# Tuning an antibody Fv against the bacterial pilus assembly protein HicB

Target sequence (HicB, possibly one domain of it): MKPEDRYHRFVRWSDEDQCYIGYCPDLYFGGTCHGEQEEATYAELCSIVRDEIAHRLAKGEVLPKPAVRATRDLDFAAA

Starting Fv: VH: QVQLQQSDAELVKPGASVKISCKASGYLVEYFRMHWVKQKPEQGLEWIGYIIPKDGTTKYNEKFKGKATLTADKSSSTAYMQLNSLTSEDSAVYFCKMEGSEYWGQGTTLTVSS VL: DIVMTQSQKFMSTSLGNRVSVTCKASQNIENDLAWFQQKPGQSPKTLIYSASNRVSGVPDRFTGSGSGTDFTLTINNVQSEDLAEYFCQQTRRRPRTFGGGTKLEIK

The predicted pose of the binder on its target:
Amino acid sequence: MKPEDRYHRFVRWSDEDQCYIGYCPDLYFGGTCHGEQEEATYAELCSIVRDEIAHRLAKGEVLPKPAVRATRDLDFAAA
Amino acid sequence: QVQLQQSDAELVKPGASVKISCKASGYLVEYFRMHWVKQKPEQGLEWIGYIIPKDGTTKYNEKFKGKATLTADKSSSTAYMQLNSLTSEDSAVYFCKMEGSEYWGQGTTLTVSS
Amino acid sequence: DIVMTQSQKFMSTSLGNRVSVTCKASQNIENDLAWFQQKPGQSPKTLIYSASNRVSGVPDRFTGSGSGTDFTLTINNVQSEDLAEYFCQQTRRRPRTFGGGTKLEIK
């Protein structure tokens, strides 16, 4: 499992900007990249996240603990 | 980790123009929206607009169209806001804020005085 | 424009208490609300985005809740460093608009 595999990433439509915005809450709060195409925006988001992690590791930084998870990763009975 | 450093306070005469800068330190910062916000004492905060440095896309609050012009130089990771035809109503602290950053810039105080 | 109302301009409390800062939107903004903290003499910083998501590094005593039009920032176990002004901002529609702010005093 690569370090970035544990960080939840998603794309969401923005009524404010009339486009898709990519999110990775453990690394960035709020939106990152944007685009008119949902799948392309997700690919760009993944590239940003991979490059960010590589950059932090090259600088010797400690990566944040993953805290944000997709709802389906939670115990559904406890919800 | 992104840090935002804004240009120094400005004292200017009415009718002049000023250009406030915001330098982002960090990696991949050109992808993120750089927002600008005005804060006047006792009047709170107003959103001016944003620029996406990577492609130059801008969006403005209609209230500030014609007053503010947002530009960016992605090679230096610096965003700019030019304010034109200054009046005393433009005296305020102006902040830059990058989308995805917990911190705003330190603020640039603009004083328009005759 | 969407009007954001923070009905209490000032609040006073004691260390260790729980306080709630409210924010009401003039129309449905779903969860597109952020909370900011501005300490005296400092620039603002983001505490919460999307109504309830804490920014990394923000203490868990800060909790955002609500959706639609009614939102609350709750501060449990208030600490002396929580002396600040708290603003909400909607991010649903341009122009992004801020609430008028709530100044928290610690006795």
């Amino acid at each position: 499992m690569k370090p970035e595999d544990r960080y939840h990433r998603f794309v969401r439509w923005s009524d404010e900007d009339q486009c898709y915005i990519g999110y990775c809450p453990d690394l960035y709060f709020g939106g990152t990249c944007h685009g008119e195409q949902e799948e392309a925006t997700y690919a760009e988001l993944c590239s940003i996240v991979r490059d960010e992690i590589a950059h932090r590791l090259a600088k010797g930084e400690v990566l944040p603990k993953p805290a944000v998870r997709a709802t389906r990763d939670l115990d559904f009975a406890a919800a | 980790q992104v840090q935002l450093q804004q240009s120094d306070a400005e004292l200017v005469k009415p009718g002049a123009s000023v250009k406030i800068s915001c330098k982002a330190s960090g990696y991949l910062v050109e992808y993120f929206r750089m927002h600008w916000v005005k804060q006047k004492p006792e009047q709170g905060l107003e959103w001016i607009g944003y620029i996406i440095p990577k492609d130059g896309t801008t969006k403005y609050n209609e209230k500030f169209k014609g007053k503010a012009t947002l530009t960016a130089d992605k090679s230096s990771s610096t965003a700019y806001m030019q304010l034109n035809s200054l009046t005393s109503e433009d005296s305020a602290v102006y902040f830059c804020k990058m989308e995805g950053s917990e911190y705003w810039g330190q603020g640039t105080t603009l004083t328009v005085s005759s | 424009d969407i009007v954001m109302t923070q009905s209490q301009k000032f609040m006073s409390t004691s260390l260790g208490n729980r306080v709630s800062v409210t924010c009401k939107a003039s129309q449905n903004i779903e969860n597109d609300l952020a909370w900011f903290q501005q300490k005296p003499g400092q620039s603002p910083k983001t505490l919460i985005y999307s109504a309830s998501n804490r920014v990394s590094g923000v203490p868990d005593r800060f909790t955002g809740s609500g959706s639609g039009t009614d939102f609350t920032l709750t501060i449990n176990n208030v600490q002396s460093e929580d002396l600040a002004e708290y603003f909400c901002q909607q991010t649903r529609r341009r122009p992004r608009t801020f609430g008028g702010g709530t100044k928290l005093e610690i006795k």

Numbering is sequential along each chain, with no antibody scheme applied. Binder residues are labelled heavy or light, and all others belong to the target.

The site includes an acidic loop (E16, D17), a loop running from Y28 and F29 through two glycines into a strand (T32 to H34), and a helical face carrying E44, I48, D51, E52 and H55. Every structure and every effect on binding described here is computed rather than measured. Each variant is built on the incumbent, the best design so far.

## 1. Heavy E30Q

Heavy E30, in CDR-H1, has no persistent contact with the target. Upon mutation to glutamine, the complex is predicted to form about as readily, so the incumbent stays. The glutamine finds no partner either, which suggests this charge matters little.

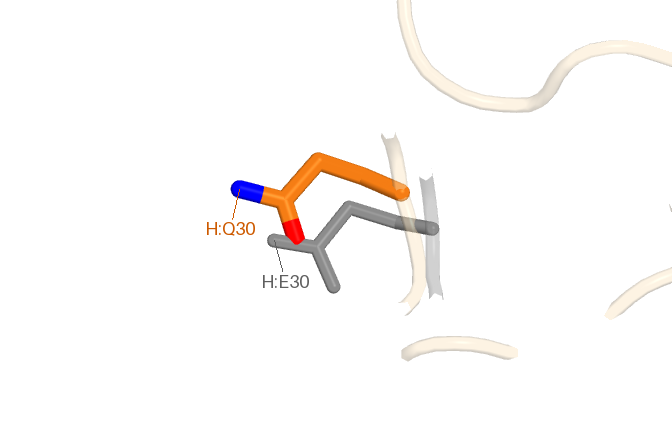
Heavy E30Q, with the old side chain gray and the new one orange; target residues, blue in these close-ups, are too distant to be drawn here. In every panel, a dashed line is a polar contact in that particular model; the description keeps to bonds found in a majority of the models.

## 2. Heavy S101Q

Heavy S101, in CDR-H3, only grazes F29. For the binder carrying glutamine here, predicted association is favored over the incumbent, and the mutation is kept.

The longer side chain rests against Y28, a plausible source of the gain. Elsewhere, light R94 adds a backbone hydrogen bond to E16, while light R92 loses its salt bridge to D15.

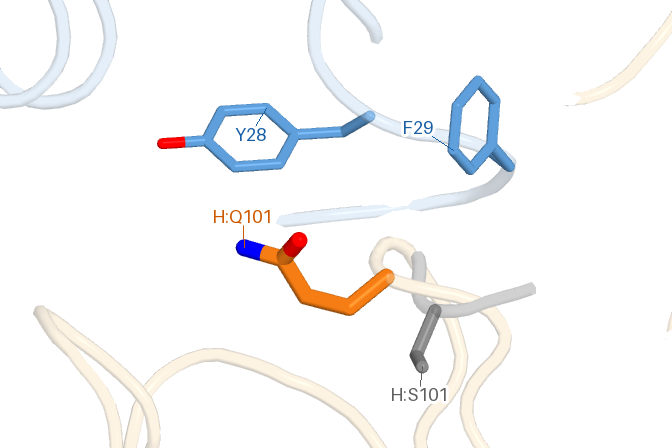
Heavy S101Q beside target Y28 and F29.

## 3. Heavy Y31Q

Heavy Y31, in CDR-H1, lies against E44 and I48 on the helix. With glutamine instead, the binder is predicted to bind less tightly, so tyrosine stays.

Glutamine reaches I48 but not E44, and heavy L28 also loses touch with I48. The broad ring probably covers this helical surface better than a flexible amide can.

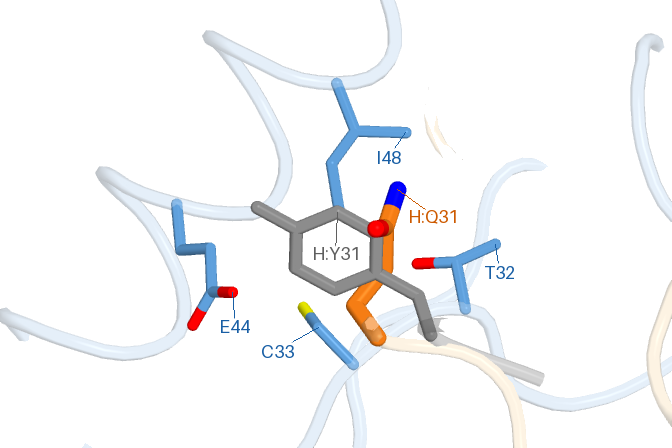
Heavy Y31Q with target T32, C33, E44 and I48.

## 4. Heavy Y50P, K59R and E99K

In CDR-H2, heavy Y50 presses against D17 and hydrogen-bonds to it, while heavy K59 just brushes it. Heavy E99, in CDR-H3, grazes G31. With all three mutations in place, the binder is predicted to underperform the incumbent badly, and they are dropped.

The complex cannot be modelled reliably, so there are no new contacts to read. Proline removes the hydroxyl and could distort the backbone, but neither lysine nor arginine can be cleared of blame.

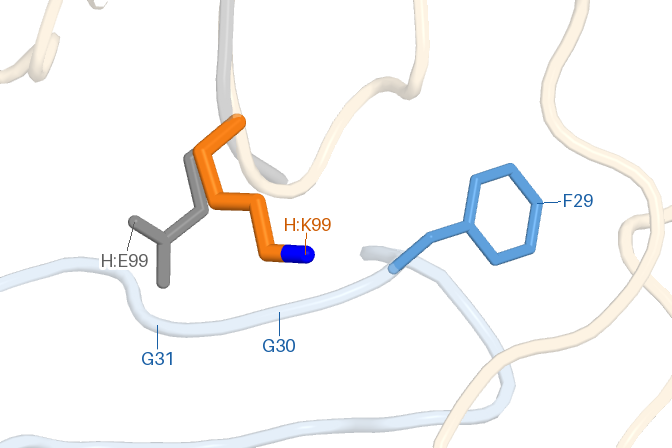
Heavy E99K, laid onto the earlier design's pose, with target F29, G30 and G31.

## 5. Heavy E102L and light N31D

Heavy E102, in CDR-H3, leans on F29, while light N31, in CDR-L1, has no lasting contact. The prediction places this pair about level with the incumbent, which stays.

The leucine only skims F29, and the aspartate barely reaches R12. Light T46, R92 and R96 pick up contacts, but the backbone hydrogen bonds from heavy G100 to F29 and light R94 to E16 disappear, as does heavy Q101's contact with Y28. The gains and losses may cancel.

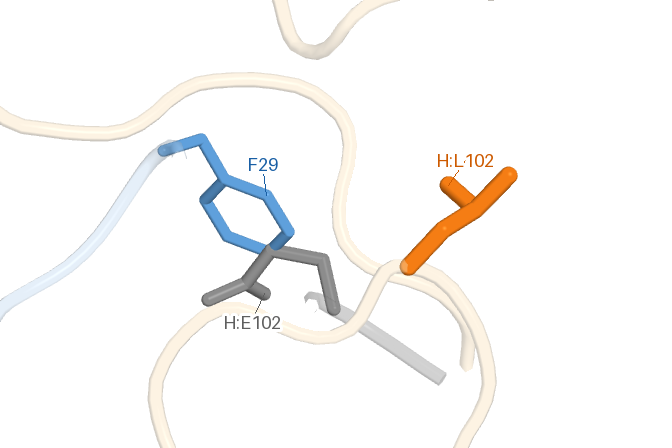
Heavy E102L next to target F29.

## 6. Heavy L28N and light Y49T

Heavy L28, in CDR-H1, touches I48 and D51, and light Y49, in the framework, sits against F29. Upon this double mutation, the complex is predicted to form more readily, and both changes are carried forward.

Light T49 still touches F29 and adds a hydrogen bond to its backbone, while heavy N28 has no stable contact. New hydrogen bonds also join heavy Y27 to E52, heavy R33 to the T32 backbone and heavy Q101 to the L27 backbone. A short hydroxyl side chain may suit the F29 loop, though neither mutation is tested alone.

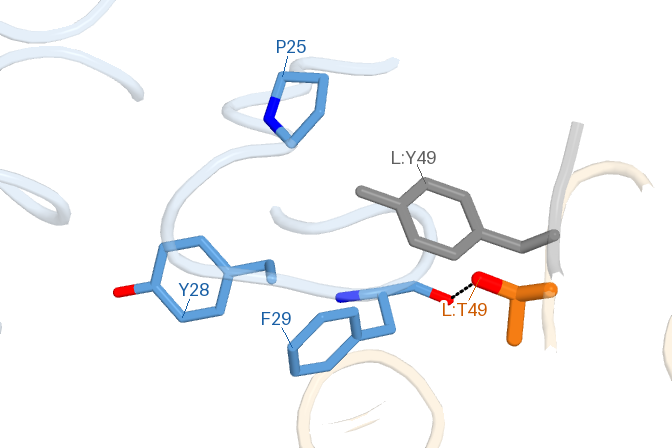
Light Y49T with target P25, Y28 and F29.

## 7. Heavy R33E

Heavy R33, in CDR-H1, forms a salt bridge with D17, touches I21 and hydrogen-bonds to the T32 backbone. For the binder carrying glutamate, predicted association is strongly disfavored, so the incumbent stays.

Glutamate contacts and hydrogen-bonds to H34, but puts negative charge near D17. Heavy D55 loses its bond to H34, and heavy E99 lets go of G30 and G31. In this background, the new contact apparently fails to offset those costs.

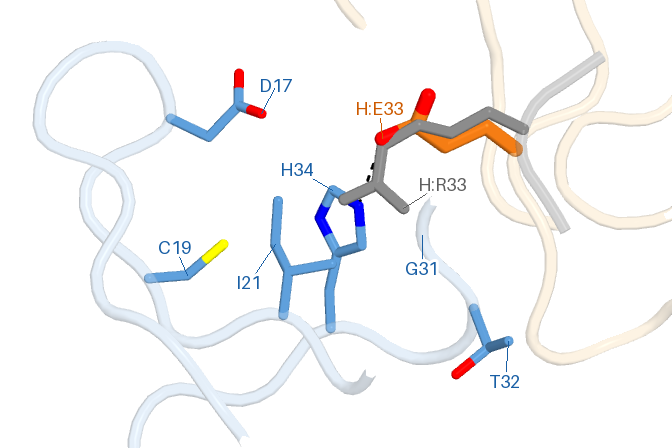
Heavy R33E with nearby target residues, including D17, I21, T32 and H34.

## 8. Light R92A

Light R92, in CDR-L3, now only brushes E16. With alanine, the binder is expected to bind about as tightly, and the mutation is not kept. Alanine makes a similarly glancing contact, so the arginine seems dispensable despite the acidic loop nearby.

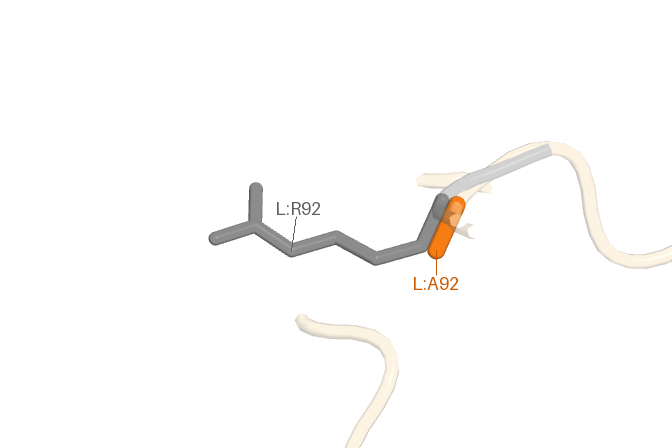
Light R92A, with no target residue close enough to be drawn.

## 9. Heavy E99D, light S56T and light R94A

Heavy E99 touches G30 and hydrogen-bonds to the G31 backbone. Light S56, in CDR-L2, rests on F29. Light R94, in CDR-L3, holds E16 through packing and hydrogen bonds and forms a salt bridge with D17. With the three mutations in place, the binder is predicted to fall far short of the incumbent, and they are discarded.

Heavy D99 and light T56 hardly reach G31 and F29 respectively, and light A94 keeps only its backbone bond to E16. Light T49 also loses its bond to F29. Removing the arginine from the acidic loop is a likely cost, but its share cannot be separated.

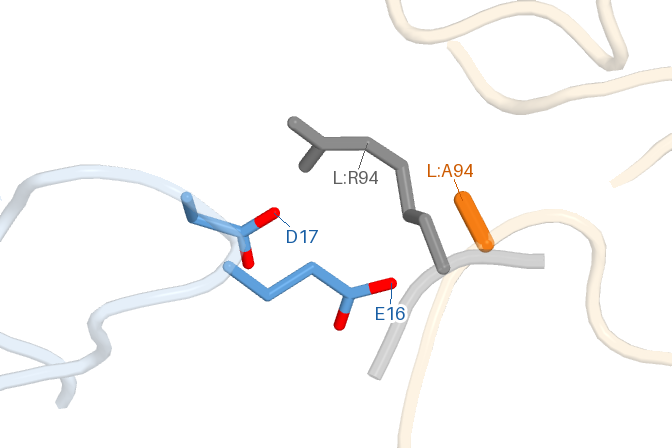
Light R94A beside target E16 and D17.

## 10. Heavy P53I

Heavy P53, in CDR-H2, makes no sustained contact. The prediction places isoleucine above the incumbent, so it is adopted.

Isoleucine does not engage the target either. Heavy Y27 trades E52 for D51, and heavy E99 loses contact with G30. These shifts do not explain the gain, though replacing proline might let the loop settle differently.

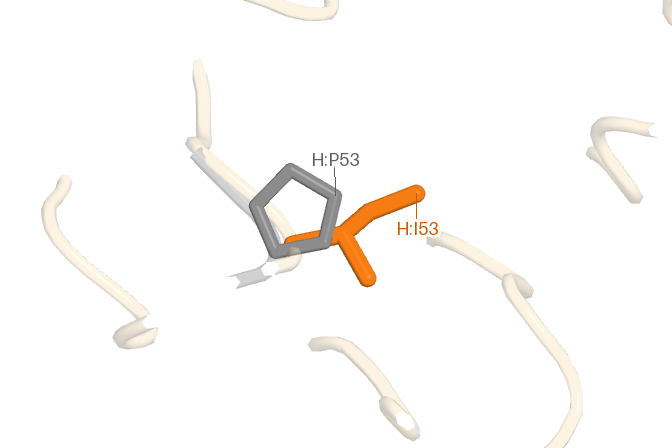
Heavy P53I, with no target residue near enough to show.

## 11. Heavy N28S, F32I and K54I

Heavy N28 now hydrogen-bonds to the I48 backbone. Heavy F32, in CDR-H1, nestles against Y28 and T32, and heavy K54, in CDR-H2, forms a salt bridge with E44. Upon mutating all three, the complex is predicted to form far less readily, so none is kept.

No trustworthy binding geometry emerges. Losing an aromatic contact and a charge pair together could account for that, but the individual effects are unknown.

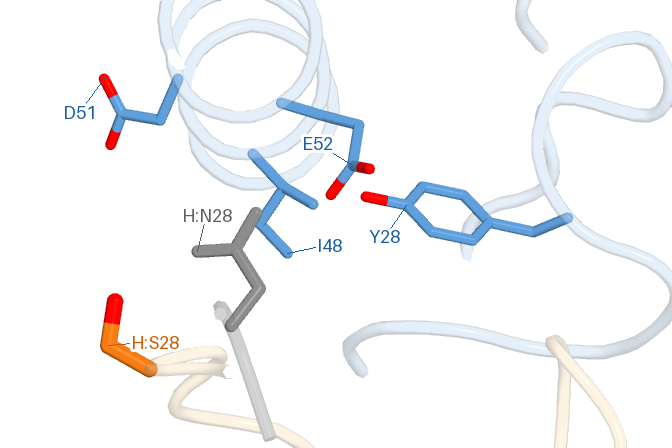
Heavy N28S, laid onto the earlier design's pose, with target Y28, I48, D51 and E52.

## 12. Light S56P

Light S56 is one of the CDR-L2 residues lying against F29. For the binder carrying proline, predicted association is heavily disfavored, and serine stays.

Proline still touches F29, but light V55 loses that contact and light T49 loses its hydrogen bond. The rigid ring probably disturbs how its neighbors surround F29. The same bond vanishes in variant 9, which has threonine here.

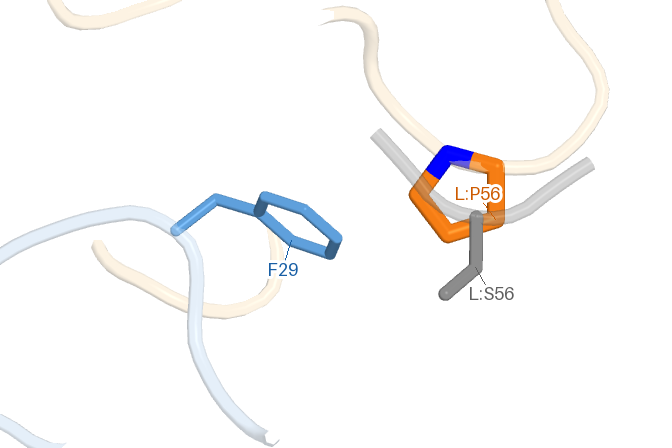
Light S56P next to target F29.

## 13. Heavy E30Q

Heavy E30 still lacks a stable partner in the updated incumbent. With glutamine, the binder is predicted to bind about as tightly, so glutamate stays. As in variant 1, no contact forms, and the position seems indifferent to this swap.

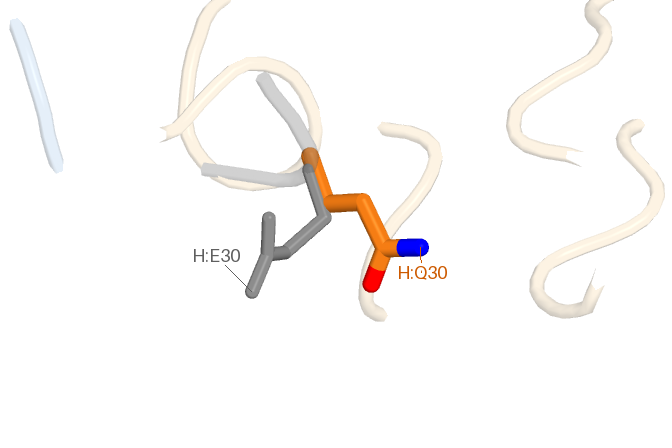
Heavy E30Q, with no target residue within drawing range.

## 14. Light D32N

Light D32, in CDR-L1, has no consistent target contact. With asparagine in place, the binder is expected to roughly match the incumbent, which is retained. Asparagine also stays unengaged, so removing a negative charge away from the contacts appears to buy nothing.

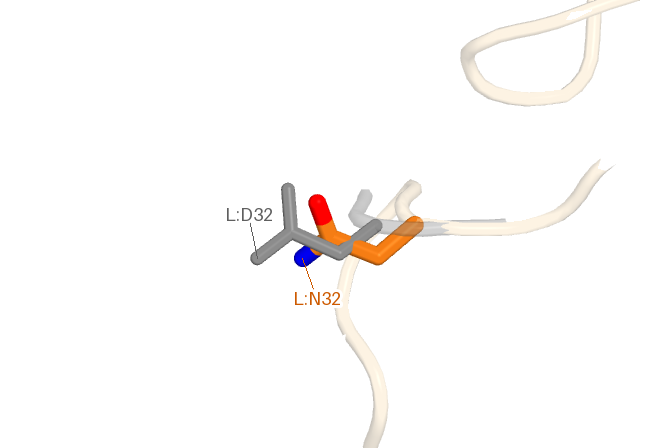
Light D32N, with no target residue close enough to appear.

## 15. Heavy R33E, heavy Q101T and light R92Y

Heavy R33 still engages D17, I21 and T32, heavy Q101 rests on Y28, and light R92 grazes E16. The prediction places this combination above the incumbent, and all three are carried forward.

Heavy T101 keeps the Y28 contact, and light Y92 only skims E16. Heavy E33 again hydrogen-bonds to H34 while sitting near the like-charged D17. On the helix, heavy Y27 regains E52 and heavy N28 settles against I48.

Heavy R33E alone is strongly unfavorable in variant 7 with the same direct contacts, so those contacts cannot explain the reversal. Its effect probably depends on context, whether the two accompanying mutations or the earlier heavy P53I.

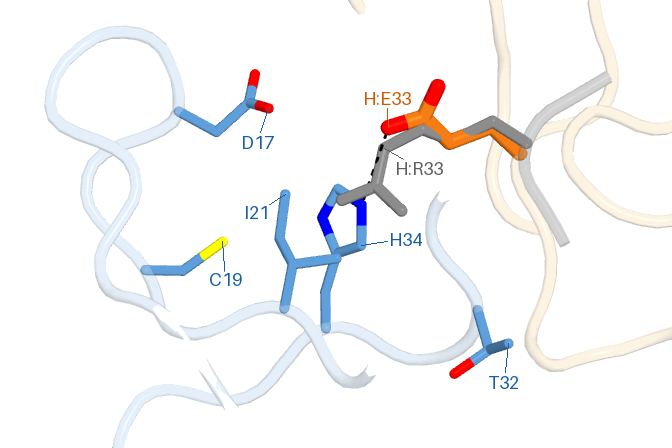
Heavy R33E with target D17, C19, I21, T32 and H34.

## 16. Heavy G100S

Heavy G100, in CDR-H3, shares a backbone-to-backbone hydrogen bond with F29. Upon mutation to serine, the complex is predicted to form less readily, so glycine stays.

Serine keeps that bond and adds another to the G31 backbone, but heavy Y27 loses its hold on E52. Even a small side chain here may shift the binder enough to cost more than the extra bond returns.

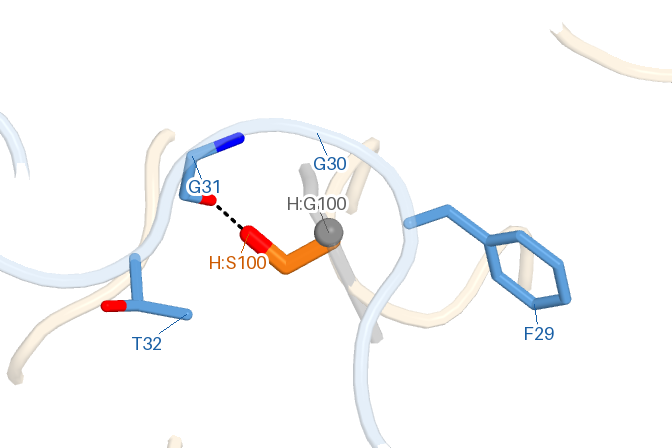
Heavy G100S with target F29, G30, G31 and T32.

## The best design and what HicB wants

Variant 15 is the overall best, with predicted binding far better than the start. It carries heavy L28N, R33E, P53I and S101T, plus light Y49T and R92Y.

Final Fv: VH: QVQLQQSDAELVKPGASVKISCKASGYNVEYFEMHWVKQKPEQGLEWIGYIIIKDGTTKYNEKFKGKATLTADKSSSTAYMQLNSLTSEDSAVYFCKMEGTEYWGQGTTLTVSS VL: DIVMTQSQKFMSTSLGNRVSVTCKASQNIENDLAWFQQKPGQSPKTLITSASNRVSGVPDRFTGSGSGTDFTLTINNVQSEDLAEYFCQQTYRRPRTFGGGTKLEIK

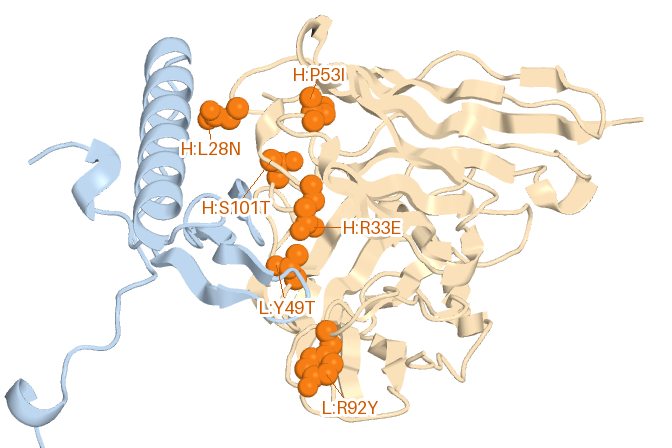
The whole final complex, with the target pale blue, the binder pale orange and side chains that differ from the start as orange spheres.

The predictions favor a close fit around target Y28 and F29. That means glycine at heavy 100, glutamine or threonine at heavy 101, and light T49, V55 and S56 near F29. They also favor aromatics in CDR-H1, most clearly heavy Y31 over E44 and I48. Heavy Y27 on the helix and heavy F32 on Y28 fit that pattern, though neither is tested alone.

The favored designs pair light R94 with E16 and D17, heavy Y50 with D17, and heavy K54 with E44, although each is only ever replaced alongside other mutations. Heavy 33 can offer arginine to D17 or, in a suitable background, glutamate to H34.

Removing charge at heavy 30, light 32 or light 92 makes little predicted difference. The predictions argue against proline at light 56, serine at heavy 100, glutamine at heavy 31, and stripping several anchoring contacts at once.